The starting design is a 112-residue nanobody aimed at PCF11 from Saccharomyces cerevisiae. It sits against a mostly helical patch of the target, using all three of its CDR loops and part of its framework. Every structure and binding outcome here comes from computational prediction, not measurement.

Target sequence: MDHDTEVIVKDFNSILEELTFNSRPIITTLTKLAEENISCAQYFVDAIESRIEKCMPKQKLYAFYALDSICKNVGSPYTIYFSRNLFNLYKRTYLLVDNTTRTKLINMFKLWLNPNDTGLPLFEGSALEKIEQFLIKASAAALE

Starting nanobody: EVQLVESGGGLVQAGGSLRLSCVASGIPISSMFLAWYRQPPGNERDWVATIINKYENYADSVKGRFTVSRDNAKNTLYLQMNSLEPEDTATYYCWDIRRGIWGQGTLVTVSS

Co-folded model of the target and the binder:
């Protein structure tokens, strides 16, 4: 990793650490960095995935909002890279968070299935199918 | 104690320009994550612009017309507003993103 890439990735990580609430200024800044620095995409994906795993349960949703913003506004390669671990990250988060946050995660997932009424999902179909089946099972269990 | 004080608001005709200032005290402005918000009469506060490190970002409604900048020596954040329209009428606030601190606001009125 060259010096310019190290600086950009370090900035991205430091800004991401401040994402402790639903902060439009932070999310839009991360999204702009992702858009302007496609060559760093795998590093940014790794940073967001690590944030989702490491941060407090109440903050995990905001890291998912950053993931959502980058994928919606920039697209490829982020939609491909995030798809690789999306189901596991989504499932683990869903199991750790409260019901209010679960509702917001479900609403976000529904938008991923058809984000612009185009019939084209935001992420790879296999990841979205796994999330859907998980949510169906989780919903059936909650009826008991 | 960290404080933010906005100034430079006033009455301006449509098409005109105005420069807002936000003076920080308590810490160097170079270490702050800062944003401008505005609250139109009877409405919620809306995001306008952000400056975080060297990265600037703008709401679509102000892109190309507004510019955010800092003067570290004066510990001041600026918002340069050009091509103003009546829809830009609002109280403008600077906001310390990390600490959650707002200034008191400065009123901008754009007349047709």
């Amino acid at each position: 990793m060259d010096h310019d890439t190290e600086v950009i990735v370090k900035d991205f990580n430091s800004i991401l650490e401040e994402l402790t609430f639903n902060s439009r200024p932070i999310i839009t800044t991360l999204t702009k960095l992702a858009e302007e620095n496609i060559s760093c995409a795998q590093y940014f994906v790794d940073a967001i995935e690590s944030r989702i795993e490491k941060c407090m349960p109440k903050q995990k949703l905001y890291a998912f909002y950053a993931l959502d913003s980058i994928c919606k506004n920039v697209g490829s390669p982020y939609t491909i890279y995030f798809s690789r671990n999306l189901f596991n990250l989504y499932k683990r988060t869903y199991l750790l968070v409260d019901n209010t946050t679960r509702t917001k995660l479900i609403n976000m997932f529904k938008l991923w299935l058809n984000p612009n009424d185009t019939g084209l999902p935001l992420f790879e179909g296999s990841a979205l199918e796994k999330i859907e089946q998980f949510l169906i099972k989780a919903s059936a269990a909650a009826l008991e | 104690e960290v404080q933010l004080v906005e100034s430079g608001g006033g009455l301006v005709q449509a098409g005109g320009s105005l420069r807002l200032s936000c003076v920080a005290s308590g810490i160097p402005i170079s270490s702050m994550f800062l944003a401008w918000y505005r609250q139109p009469p009877g409405n919620e506060r809306d995001w306008v612009a952000t400056i975080i490190n060297k990265y600037e970002n703008y709401a679509d409604s102000v892109k190309g017309r507004f510019t955010v900048s800092r003067d570290n020596a004066k510990n001041t954040l600026y918002l340069q507003m050009n091509s103003l329209e009546p829809e830009d009428t609002a109280t403008y606030y600077c906001w310390d993103i990390r600490r959650g601190i707002w200034g008191q606001g400065t009123l901008v009125t754009v007349s047709s």

Residues are numbered sequentially along each chain, without an antibody numbering scheme. The binder's CDR2 lies across the target's D11, I15, T28, T29, K32 and L33, while F33 of CDR1 rests on I15 and E18. CDR3 reaches the target's E18, F21, P25 and I26, and framework residues Y37 and W47 meet P25 and R24, respectively. Each variant is built on the current lead, the best design so far, and compared with it.

Problem: The binder's G100, in CDR3, makes no lasting contact with the target. Is G100Q predicted to harm or help the complex?

Solution: It helps, and this variant becomes the current lead. The glutamine lies against F21, an aromatic residue in a target loop. Glycine has no side chain to offer, so the gain probably comes from covering more of that ring.

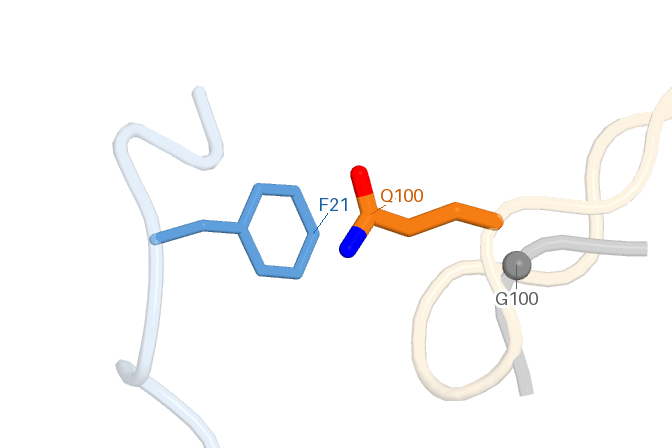
G100Q beside the target's F21, with the old residue in gray, the new side chain in orange and target residues in blue. Dashes in these pictures mark polar contacts in a single prediction; the description keeps to bonds found in a majority of the models.

Problem: In CDR3, R98 forms a salt bridge with the target's E18, and Q100 touches F21. Should a variant with R98N and Q100I get priority?

Solution: No, predicted binding falls sharply, and the lead stays. The variant has no reliable pose from which to read contacts. Removing the positive charge opposite E18 is a plausible cause, but the two mutations can't be separated.

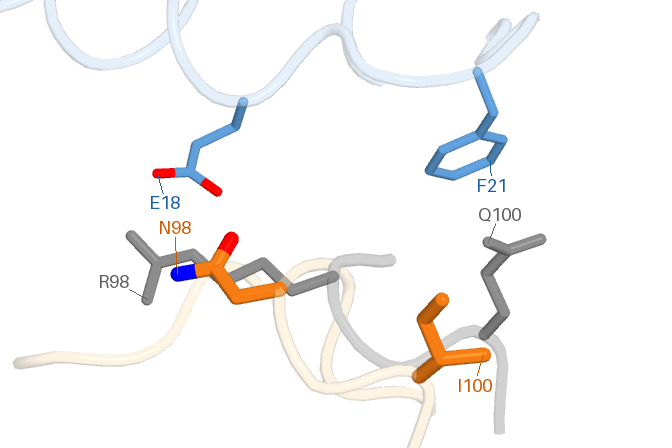
R98N and Q100I, with the target's E18 and F21.

Problem: In CDR2, I52 nestles among the target's I15, I26 and T29, while Y55 hydrogen-bonds to D11 and leans on I15 and L33. Do I52L and Y55L together raise predicted binding?

Solution: They lower it drastically and are dropped. Again the binder can't be placed with confidence. Leucine lacks tyrosine's ring and hydroxyl, and it branches differently from isoleucine, so either mutation could spoil the fit.

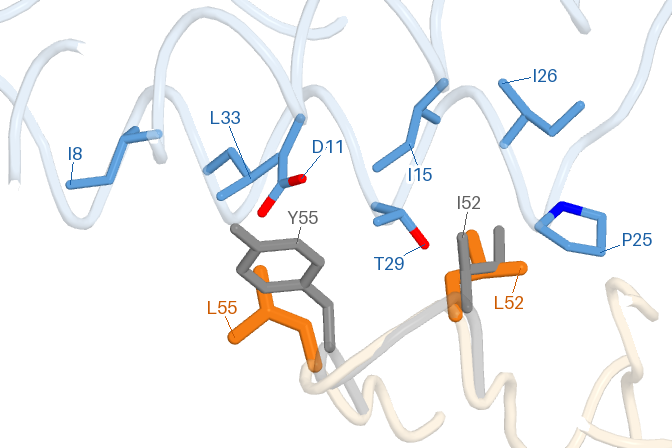
I52L and Y55L laid onto the earlier design's pose, near target residues including D11, I15, T29 and L33.

Problem: The binder's Y55 spans the target's D11, I15 and L33, and Q100 covers F21. Is combining Y55T with Q100A harmful or helpful?

Solution: Very harmful in the prediction, so neither is kept. T55 touches the target's T29 and K32 in place of tyrosine's partners, and A100 falls short of F21. The binder's N53 picks up a hydrogen bond to D11, but that apparently can't make up for shortening both side chains.

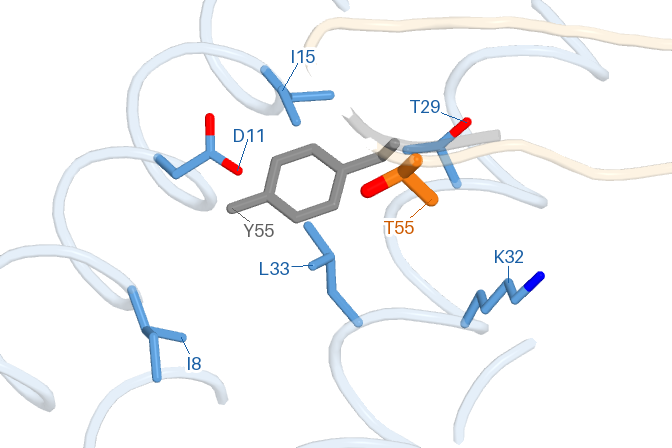
Y55T, with target residues including D11, I15, T29, K32 and L33.

Problem: N53 in CDR2 only grazes the target's D11, S14 and I15, while R98 in CDR3 pairs with E18. Should N53Y with R98K be a priority to make?

Solution: Yes, predicted binding rises substantially, and both mutations enter the lead. Y53 settles against all three helix residues and hydrogen-bonds to S14. K98 still touches E18, though without the salt bridge. A broad ring filling a loosely covered spot is an appealing explanation, but neither mutation is tested alone.

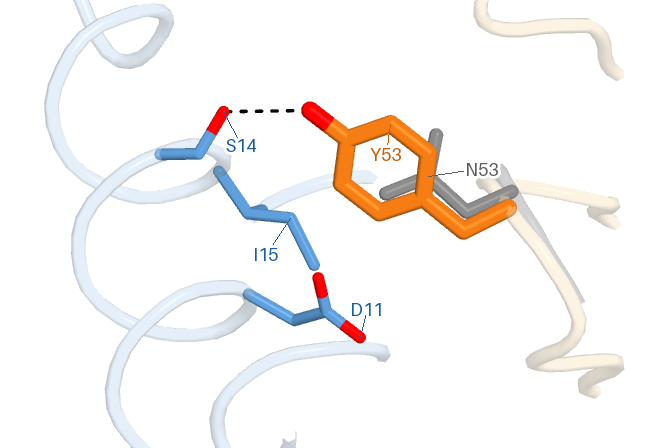
N53Y beside the target's D11, S14 and I15.

Problem: The binder's I52 now touches the target's I15 and T29, and Y55 still holds D11, I15 and L33. Does pairing I52V with Y55W raise predicted binding?

Solution: No, it drops steeply, and the lead stands. W55 keeps a hydrogen bond to D11, stays on L33 and reaches I8, but leaves I15. V52 loses T29, and Y53 loses its bond to S14. A hydrogen bond to D11 is evidently not enough, and the shapes of these neighboring side chains probably matter too.

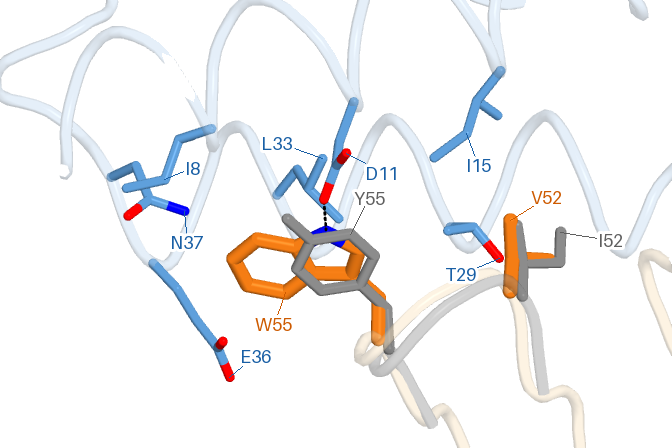
I52V and Y55W, with target residues including I8, D11, I15, T29 and L33.

Problem: In CDR2, E56 makes a backbone hydrogen bond with the target's K32, and N57 hydrogen-bonds to T28 and rests against K32. Do E56I and N57T together harm or help the complex?

Solution: They are predicted to help, and both join the lead. I56 only brushes K32, T57 lies against it, and the framework's W47 gains contact with T28. The hydrogen bonds from both positions disappear, as does the one from Y53 to S14, so the contacts don't readily explain the gain. Two beta-branched residues might steady the local backbone.

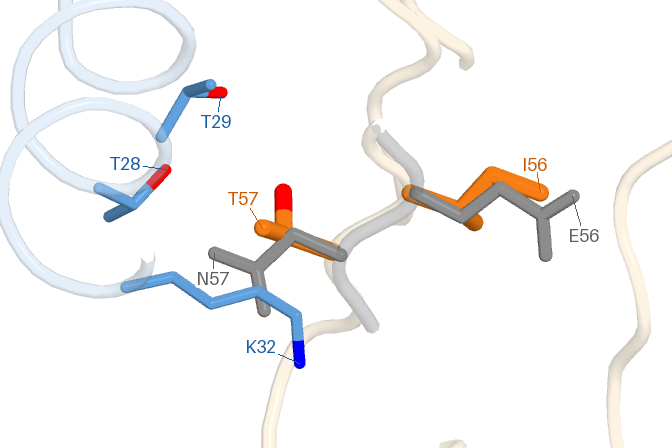
E56I and N57T, with the target's T28, T29 and K32.

Problem: The binder's Y55 hydrogen-bonds to the target's D11 and covers I15 and L33. Should Y55M go to the front of the queue?

Solution: No, predicted binding falls, and tyrosine stays. M55 touches T29 and L33 but gives up D11 and I15, while Y53 slips off S14. This single mutation suggests that hydrophobic bulk alone can't replace a ring that covers I15 while offering a hydroxyl to D11.

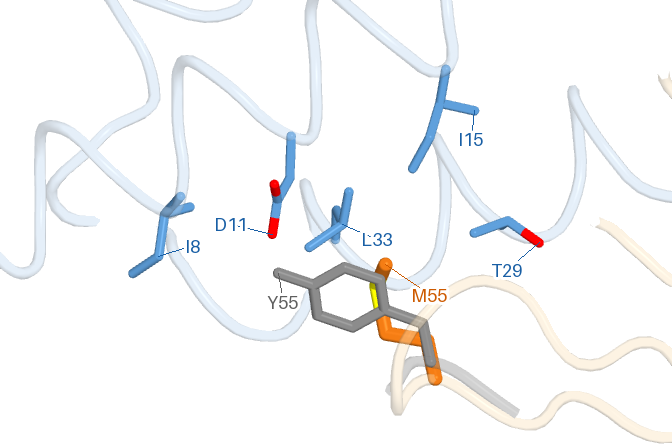
Y55M among the target's I8, D11, I15, T29 and L33.

Problem: T50 in CDR2 sits against the target's P25. Does T50I raise predicted binding?

Solution: It stays about flat, so the lead is unchanged. I50 touches both P25 and T28, the binder's D46 gains a salt bridge with R24, and Y53 regains its bond to S14. Meanwhile, the binder's A35 loses P25 and Y55 loses I15. The gains and losses may simply cancel.

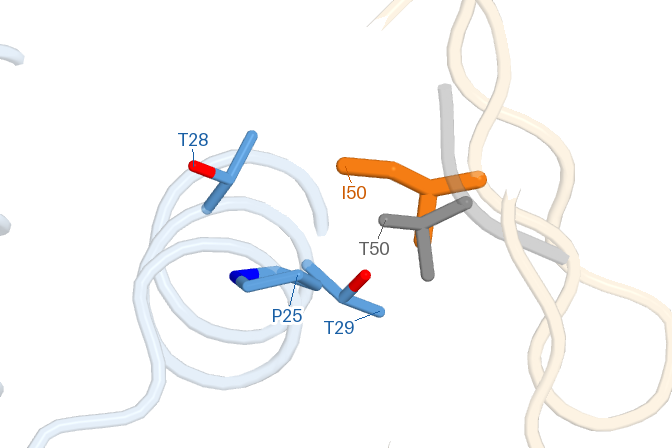
T50I beside the target's P25, T28 and T29.

Problem: K98 in CDR3 lies against the target's E18. Is K98N harmful or helpful?

Solution: Harmful, by the prediction, so lysine remains. N98 keeps the contact and even hydrogen-bonds to E18, while the binder's T57 gains T28. A positive charge near this glutamate may be worth more than a neutral hydrogen bond, which also fits the earlier variant containing R98N.

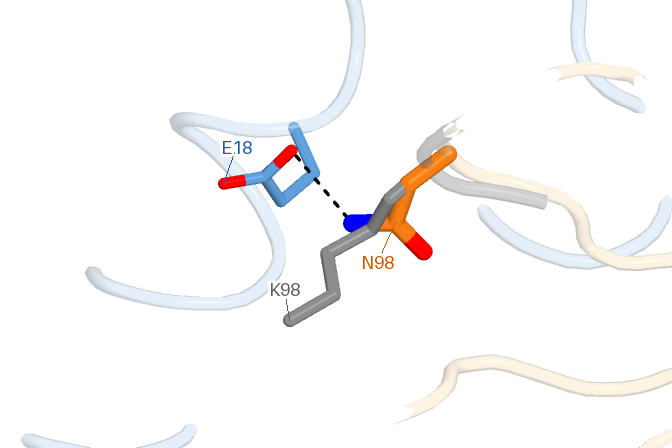
K98N beside the target's E18.

Problem: M32 in CDR1 has no consistent contact with the target, and I56 in CDR2 only skims K32. Does M32S with I56L deserve priority?

Solution: Not particularly. Predicted binding is about the same, and neither is adopted. S32 also stays clear of the target, and L56 touches K32 just as lightly. Both side chains seem too peripheral to matter much.

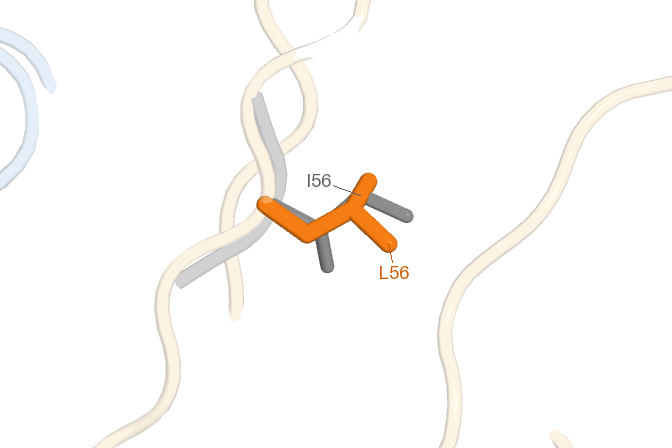
I56L, with no target residue close enough to be drawn.

Problem: I52 in CDR2 meets the target's I15 and T29, and I97 in CDR3 rests on P25 and I26. Do I52W and I97H together raise predicted binding?

Solution: No, they cut it severely and are discarded. No dependable pose emerges. Tryptophan may be too large for the space, and histidine too polar for P25 and I26, but their separate effects are unknown.

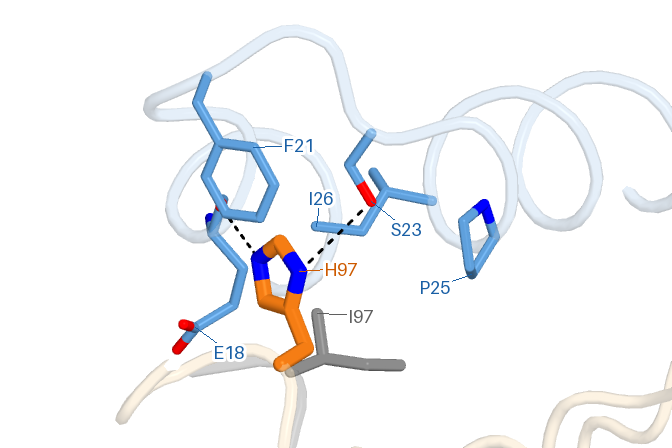
I97H, with the target's E18, F21, S23, P25 and I26.

Problem: F33 in CDR1 covers the target's I15 and E18, while I56 makes glancing contact with K32. Is F33T with I56L harmful or helpful?

Solution: The pair is predicted to be harmful, and the lead holds. T33 hardly reaches E18 and leaves I15, and K98 loses E18 too. L56 gains a backbone hydrogen bond with K32, and T57 gains T29. Since I56L was tolerated alongside M32S, the missing ring is the likelier cause.

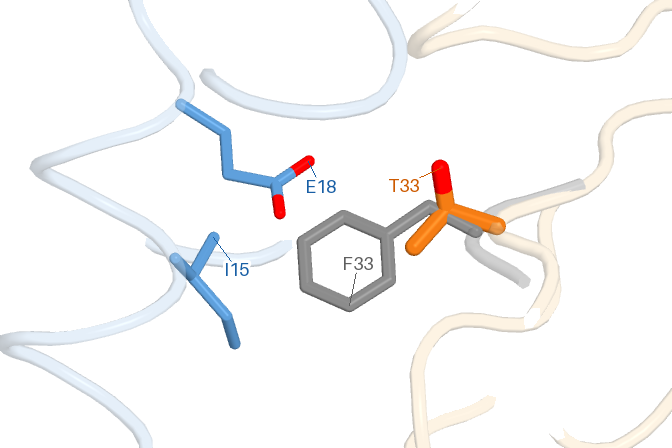
F33T beside the target's I15 and E18.

Problem: The binder's F33 lies across the target's I15 and E18. Should F33V on its own be prioritized?

Solution: No, predicted binding declines, so phenylalanine stays. V33 has no stable contact with the target, and new contacts from the binder's T57 to T29 and I97 to F21 don't compensate. Valine is hydrophobic yet resembles threonine in size, which suggests this position needs reach.

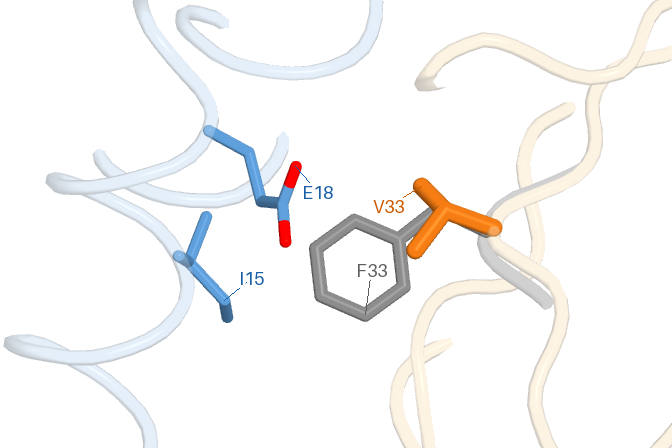
F33V beside the target's I15 and E18.

Problem: Q100 in CDR3 rests against the target's F21. Does Q100F raise predicted binding?

Solution: It makes little difference, and glutamine is kept. F100 contacts F21 as well. Reaching that ring appears to be what counts, with no clear bonus for being aromatic.

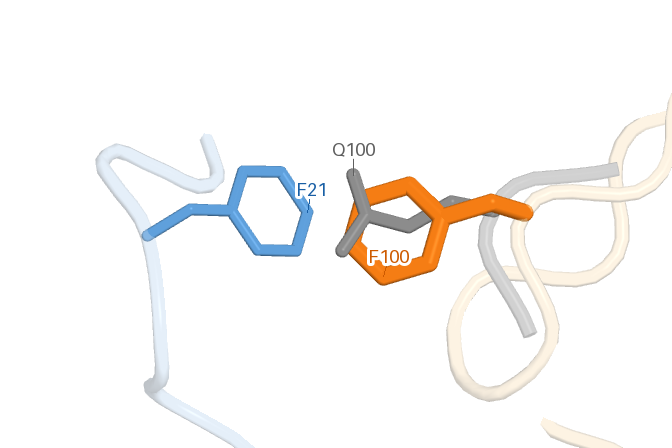
Q100F beside the target's F21.

The best design overall carries N53Y, E56I, N57T, R98K and G100Q. Its predicted binding is far better than the starting design's, and its modelled interface is confident.

Final nanobody: EVQLVESGGGLVQAGGSLRLSCVASGIPISSMFLAWYRQPPGNERDWVATIIYKYITYADSVKGRFTVSRDNAKNTLYLQMNSLEPEDTATYYCWDIKRQIWGQGTLVTVSS

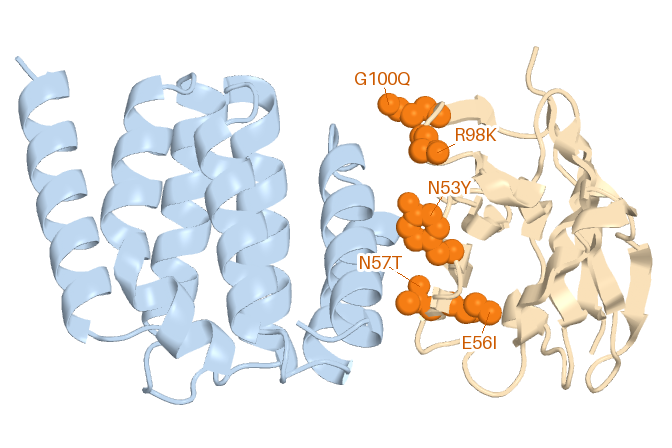
The whole final complex, with the target in pale blue, the binder in pale orange and the side chains that differ from the start as orange spheres.

For this target, the predictions favor broad coverage of the helix bearing D11, S14, I15 and E18, supplied by the binder's F33, Y53 and Y55. Single mutations support a large side chain at 33 and a ring with a hydrogen-bonding tip at 55, while the evidence for Y53 is shared with R98K. Isoleucine looks the safest choice at 52, although every replacement came with a second mutation.

In CDR3, the predictions favor a positive residue at 98 near the target's E18, and a side chain at 100 long enough to reach F21, which the binder's W95 also touches. The target's P25 is surrounded by the binder's A35, Y37, W47, T50 and I97, a largely nonpolar cradle that is probably worth keeping. I56 and T57 are favored as a pair near the target's K32, and binder positions 32, 50 and 56 tolerate some change. The predictions argue against shrinking 33 or 55, neutralizing 98, swapping 52 and 55 together, or introducing bulky rings at both 52 and 97. An extra hydrogen bond alone is no guarantee of better predicted binding.